The binder covered a patch of a serine/threonine protein phosphatase from Beggiatoa alba formed mainly by β-strands and a neighboring helix. Exposed strands offer backbone groups for hydrogen bonding, with side chains on either face for packing.

Target sequence: MYYAIATDSSNIENQDRACVIQRNAETLIIGLADGAGGCSGGAQAAQFVIDAVQQITNEHPSIFLQRLDQQIAQDKTAGETTAIVLQIHKNQLIGASVGDSATWLINGNEVYDLTQQQQRKPLLGSGNATLTAFNHQLTTGFLLIASDGLVKYLSVDTIVKQPIPL

Starting nanobody sequence: QVQLVESGGGLVQAGGSLRLSCAASGSPISLFSMGWYRQAPGKQREVVATSSTSGRTNYADSVKGRFTISRDNDKNTVDLQMNNLKPEDTADYYCRAKQTTVFGVEFFYWGQGTQVTVSS

Predicted structure:
Amino acid sequence: MYYAIATDSSNIENQDRACVIQRNAETLIIGLADGAGGCSGGAQAAQFVIDAVQQITNEHPSIFLQRLDQQIAQDKTAGETTAIVLQIHKNQLIGASVGDSATWLINGNEVYDLTQQQQRKPLLGSGNATLTAFNHQLTTGFLLIASDGLVKYLSVDTIVKQPIPL
Amino acid sequence: QVQLVESGGGLVQAGGSLRLSCAASGSPISLFSMGWYRQAPGKQREVVATSSTSGRTNYADSVKGRFTISRDNDKNTVDLQMNNLKPEDTADYYCRAKQTTVFGVEFFYWGQGTQVTVSS
Repeated sequence: MYYAIATDSSNIENQDRACVIQRNAETLIIGLADGAGGCSGGAQAAQFVIDAVQQITNEHPSIFLQRLDQQIAQDKTAGETTAIVLQIHKNQLIGASVGDSATWLINGNEVYDLTQQQQRKPLLGSGNATLTAFNHQLTTGFLLIASDGLVKYLSVDTIVKQPIPL
Repeated sequence: QVQLVESGGGLVQAGGSLRLSCAASGSPISLFSMGWYRQAPGKQREVVATSSTSGRTNYADSVKGRFTISRDNDKNTVDLQMNNLKPEDTADYYCRAKQTTVFGVEFFYWGQGTQVTVSS
């Protein structure tokens, strides 16, 4: 089973941040944050997410992100961002999200949007974000993590395809 | 993809020295920004020293002048020479490889760590 990360490279300011962390042989962590437009704080908020994911422990990503929402809100130098955080241990995915970025599981003709129930607003950093938790047992297929959801077509700008350590 | 294995930790008296080594396999370290991080019990993991792909080094203020990061591309290793050790340097020490794609996706690879204990 494979994953890919897709971001929108048409943004010259590039407020998207993404990371992949091979924690150990059995654990992979994926973070995607798309900073809110407007003032310059969106990219800082997105980077705050990616830096903080380095410290994530055995807590559920929804608890981690809900705590992070408060931390970003108290840091007046940062703005707001979407967030997706996934933790994959062997074949078990747990995750949480807020905003309009997407996590899809693609298997042949079937597409499952793991993020479909996420709250679009308030975003992370508002101090009022409600993180939506999700879980899935991975078997076969292709995991896609994409900014701006799939309303925009996938561009050829950024596709990083990697094996999932199952 | 890269796998990292740290070695060289142990018990040392205050004022002493240790040399930590990070052995990389699967990819050349020349492709990565390399770093040493540490985590004391009950604290968050913090940066100690980094070495960029161009060889530029940076150090945490608490270790400047005492610690030196070095690369050996031929052996595919990154070492941390730690001199004048203090009890507050006691922590688990981790090697990290970081690679950024042309579109800004960051990949991080961590070792399992090596324990350093500095007794007074």

Residues are numbered sequentially along each chain, not by an antibody convention. All structures and effects described here were predicted by computer, not measured.

Initially, the nanobody's CDR3 loop ran along the target strand from A18 to Q22. Binder E106 made backbone hydrogen bonds with target A18 and V20, and binder F108 with V20 and Q22. Binder F103 rested against target D157 and T158, while framework R45 hydrogen-bonded to target Q55. Each step introduced substitutions into the best design so far, called the parent.

## Step 1: Y109->F

The prediction for Y109->F was a gain in affinity. This CDR3 position packed against target Q22 with either ring, suggesting that the tyrosine hydroxyl was dispensable there, although the unchanged contact did not explain the gain. The variant became the parent.

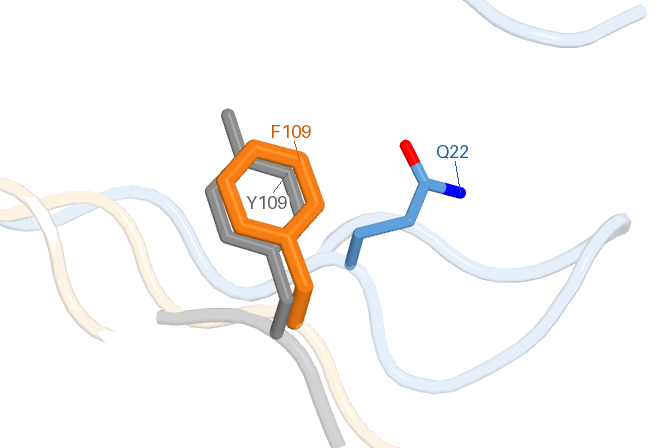
Y109->F beside target Q22, with the old side chain in gray, the new one in orange and target residues in blue. Throughout, dashed lines are the polar contacts of just the one model drawn; the description keeps to bonds found in a majority of the models.

## Step 2: V102->R

In the V102->R variant, predicted recognition of the target was far poorer than in the parent. V102 had made no persistent contact, yet with arginine the binder could not be placed reliably. A long, charged side chain may have disturbed the shape of CDR3. Valine was retained.

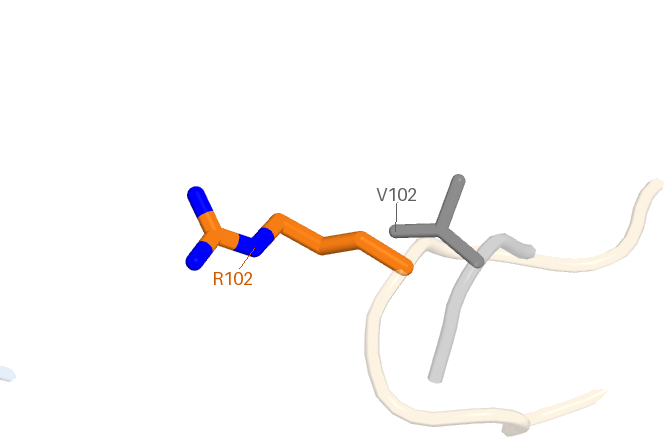
V102->R, with no target residue near enough to be drawn.

## Step 3: E106->V

With E106->V, affinity was expected to decrease sharply, and no dependable binding geometry emerged. Glutamate had bonded to target A18 and V20 through its backbone, which valine could in principle also do. The loss therefore suggested a role for the side chain's length or charge, and E106 stayed.

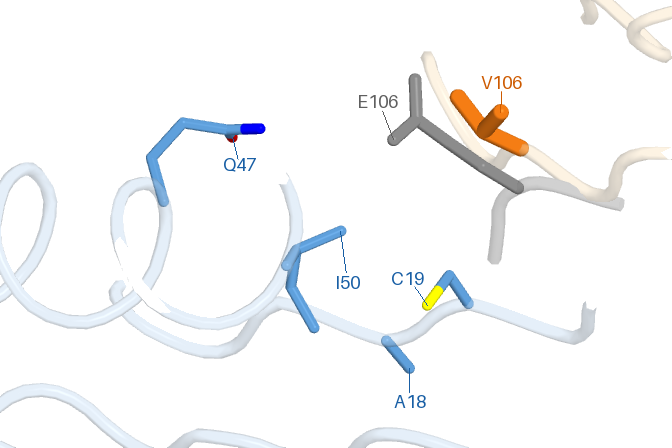
E106->V, overlaid on the parent's pose, near target A18, C19, Q47 and I50.

## Step 4: F103->N

Put simply, F103->N was predicted to make the binder stick more tightly. In this parent, the phenylalanine only grazed target T7 and S9, and asparagine likewise just brushed T7, T158 and V160. A small polar residue plausibly suited this exposed loop position better than a poorly buried hydrophobic ring. The substitution was carried forward.

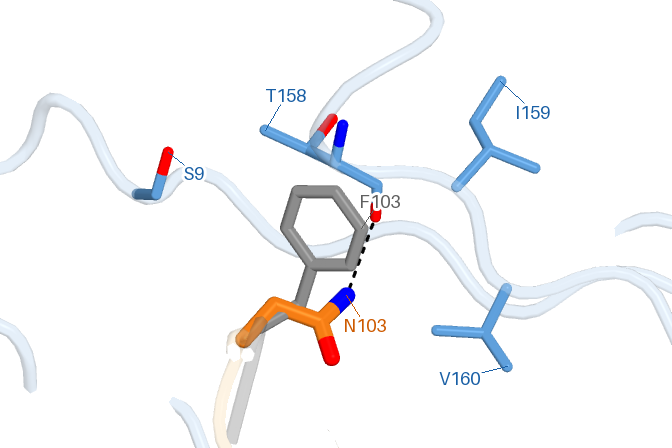
F103->N near target S9, T158, I159 and V160.

## Step 5: N103->Y/F109->Y

The computed result for N103->Y/F109->Y was a loss in affinity. Y103 exchanged the asparagine's light contacts for a hydrogen bond to target S9 involving backbone, Y109 still lay against Q22, and binder F107 gained target I164. These contacts did not account for the loss, which could not be assigned to either substitution alone. Neither was kept.

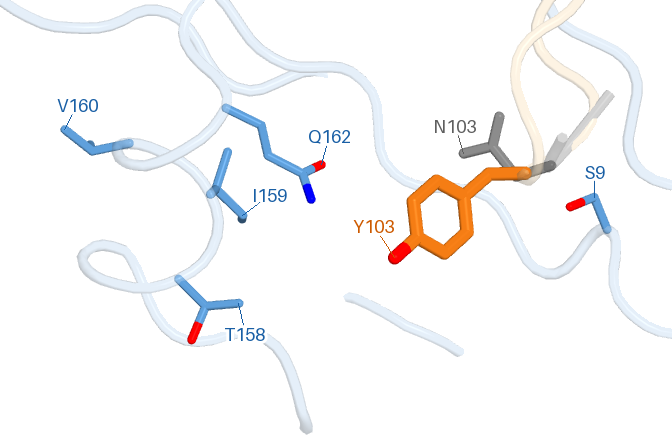
N103->Y near target S9, T158, I159, V160 and Q162.

## Step 6: F107->Y

The F107->Y variant was predicted to recognize the target less well than the parent. Phenylalanine had packed against target V20, V160 and Q162, whereas tyrosine kept V20 but traded the others for Y3 and I164. The hydroxyl may have been awkward to accommodate on this largely nonpolar surface. F107 remained.

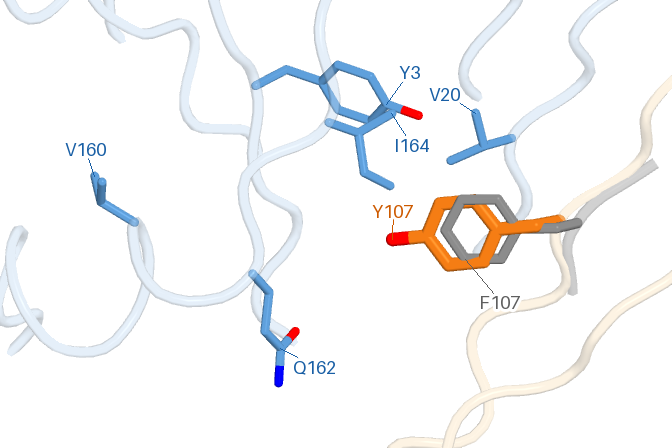
F107->Y among target Y3, V20, V160, Q162 and I164.

## Step 7: E106->V

When E106->V was tried in the newer parent, expected affinity again fell steeply. The backbone pairing with target A18 and V20 gave way to an uncertain pose, so the preference for glutamate held with either phenylalanine or asparagine at binder position 103. The parent was unchanged.

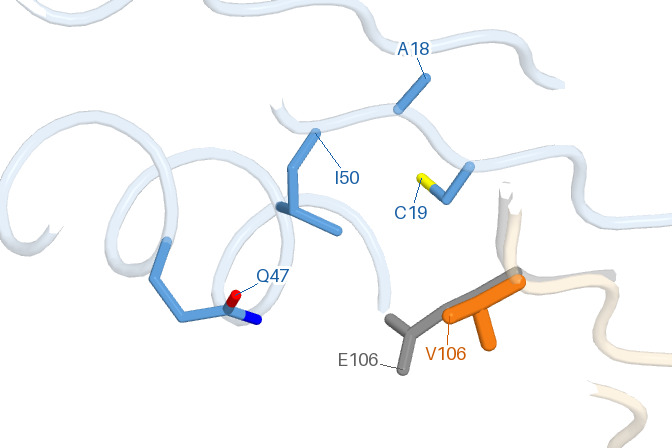
E106->V superimposed on the parent's pose beside target A18, C19, Q47 and I50.

## Step 8: F108->S

In the model, F108->S made the binder stick far less tightly. The ring had packed against target C19, I21 and Q54, bridging strand and helix, while its backbone paired with V20 and Q22. Serine was presumably too small and polar to fill that space, and no credible complex was obtained. It was discarded.

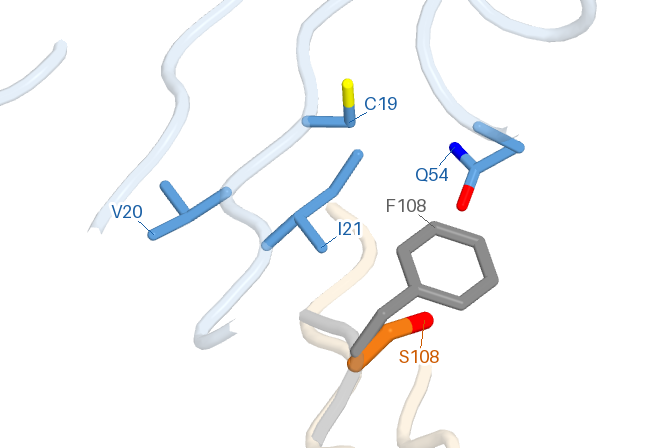
F108->S, laid onto the parent's pose, near target C19, V20, I21 and Q54.

## Step 9: T101->I

The prediction for T101->I was a large loss in affinity. Isoleucine packed against target V160, which threonine had only skimmed, and binder G104 gained a backbone hydrogen bond with A18. However, framework W110 lost its packing against target R23. The added hydrophobic bulk may have shifted the loop, improving local contact at the expense of overall fit. Threonine stayed.

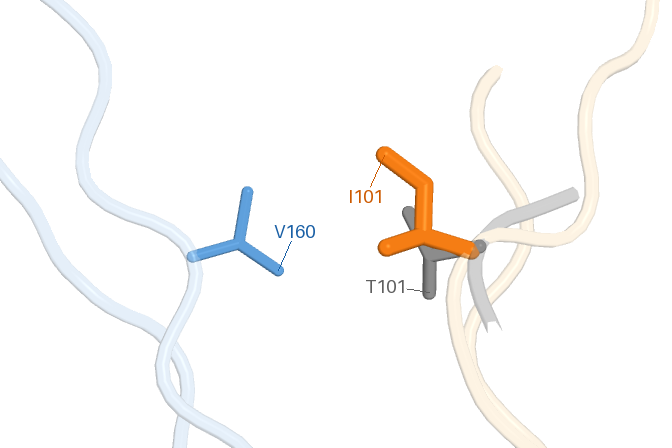
T101->I beside target V160.

## Step 10: F108->L

In the F108->L variant, modelled recognition was poorer than in the parent. Leucine preserved the backbone bonds and the packing against target I21 and Q54 but lost C19. Binder E106 picked up C19 and F107 reached Y3, evidently without compensating. A hydrophobic side chain seemed sufficient to hold the pose but not to match the ring's fit, so F108 was retained.

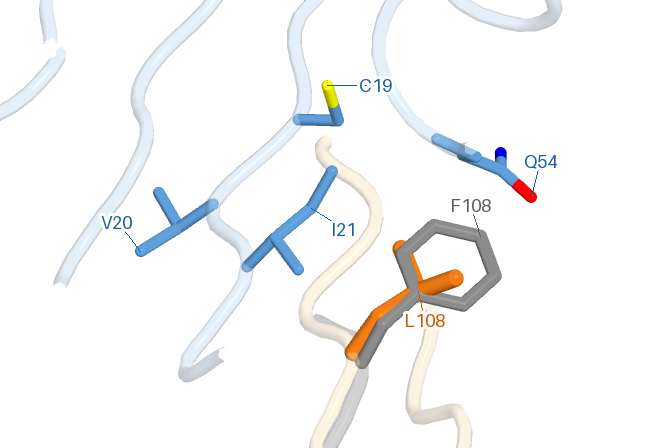
F108->L among target C19, V20, I21 and Q54.

## Step 11: F108->W

With F108->W, affinity was expected to decrease. Like leucine, tryptophan kept the backbone pairing and the contacts with target I21 and Q54, while C19 passed to binder E106. Since both smaller and larger replacements fared worse, the site appeared to select for phenylalanine's shape, and the parent stood.

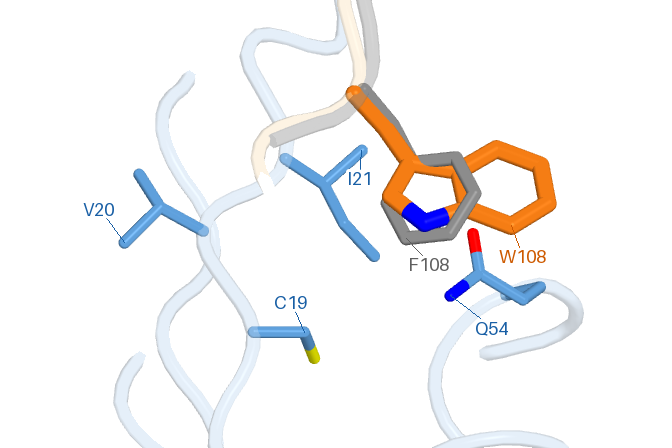
F108->W among target C19, V20, I21 and Q54.

## Step 12: T101->D/F109->Y

Together, T101->D/F109->Y made the binder stick more tightly in the prediction. Aspartate gave up threonine's faint contact with target V160, and the restored tyrosine packed against Q22 as phenylalanine had. The contacts offered no explanation. The earlier preference for F109 hinted that aspartate helped, but T101->D was never tested alone. Both substitutions entered the parent.

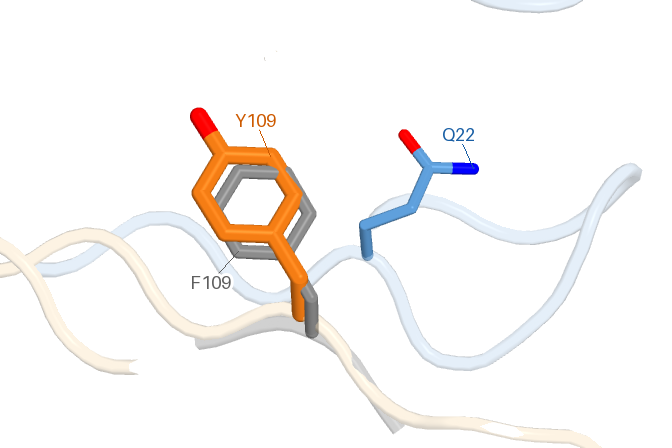
F109->Y beside target Q22.

## Step 13: E106->M/F107->H

The computed outcome of E106->M/F107->H was a severe loss in affinity, with no trustworthy pose. Methionine removed the charge from the residue paired with target A18 and V20, while histidine put a more polar ring where phenylalanine had covered V20. Either could have been responsible, and both were rejected.

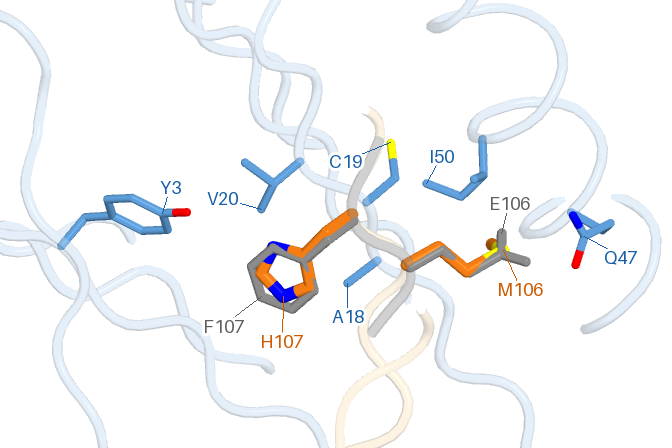
E106->M/F107->H near target Y3, A18, C19, V20, Q47 and I50.

## Step 14: L31->H/N103->Y

In the L31->H/N103->Y variant, predicted recognition was about equal to the parent's. Position 31, in CDR1, made no lasting contact with either side chain. Y103 brushed target T7 and S9, as asparagine did in this parent, and also Q162. Binder F107 gained target I164, while framework Q44 lost Q55. Both sites appeared peripheral, although opposing effects could not be excluded. The parent was kept.

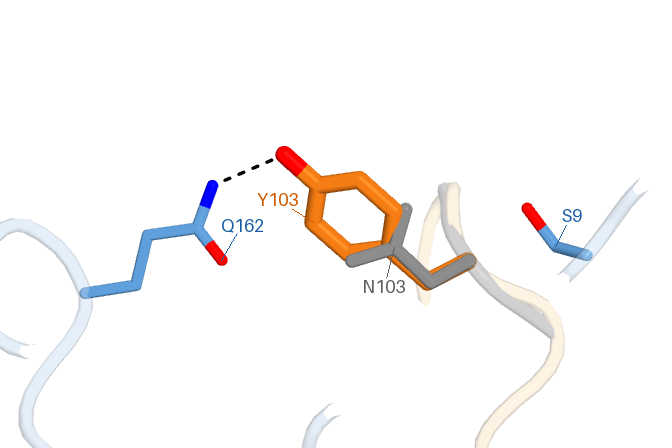
N103->Y near target S9 and Q162.

## Step 15: V105->I

With V105->I, affinity was expected to stay roughly the same. Both side chains packed against target I5 and A18, and framework Q44 again lost its contact with Q55. The small hydrophobic patch apparently tolerated the extra carbon without rewarding it, so valine remained.

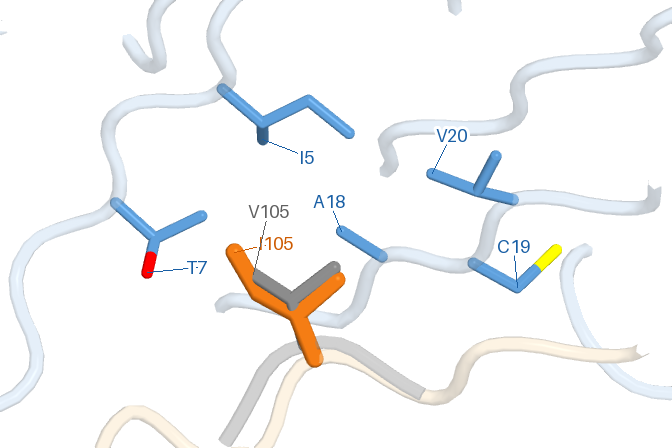
V105->I near target I5, T7, A18, C19 and V20.

## The final design and the target's preferences

The best design came from step 12 and differed from the start by T101->D/F103->N, position 109 having returned to tyrosine. Its predicted binding was far better than that of the starting nanobody, with moderate confidence in the modelled interface.

Final sequence: QVQLVESGGGLVQAGGSLRLSCAASGSPISLFSMGWYRQAPGKQREVVATSSTSGRTNYADSVKGRFTISRDNDKNTVDLQMNNLKPEDTADYYCRAKQTDVNGVEFFYWGQGTQVTVSS

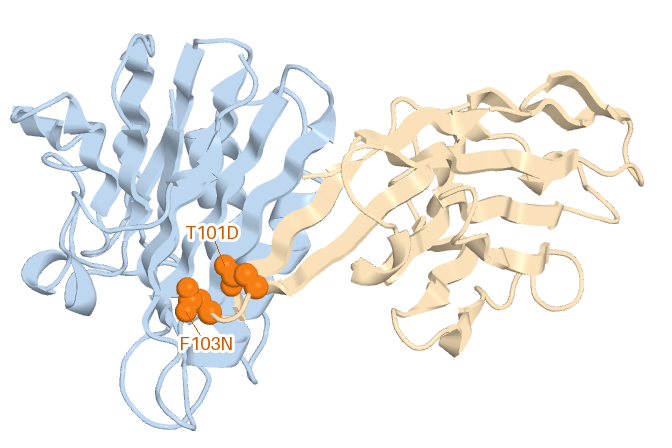
The final complex, with the target in pale blue, the binder in pale orange and the side chains that differ from the start as orange spheres.

The predictions favored a binder whose E106, F108 and W110 paired through their backbones with target A18, V20 and Q22. Along this segment, they favored valine or isoleucine at 105 against I5 and A18, glutamate at 106, phenylalanine at 107 over V20, and phenylalanine at 108 against C19, I21 and Q54. An aromatic ring at 109 covered Q22, W110 packed against R23, and framework Q44 and R45 met Q55.

At the loop's periphery, the best-ranked design carried small polar residues, D101 and N103, that made little or no contact. The predictions argued against isoleucine at 101, arginine at 102, valine at 106, tyrosine at 107, the M106/H107 pair, and every replacement tried for F108.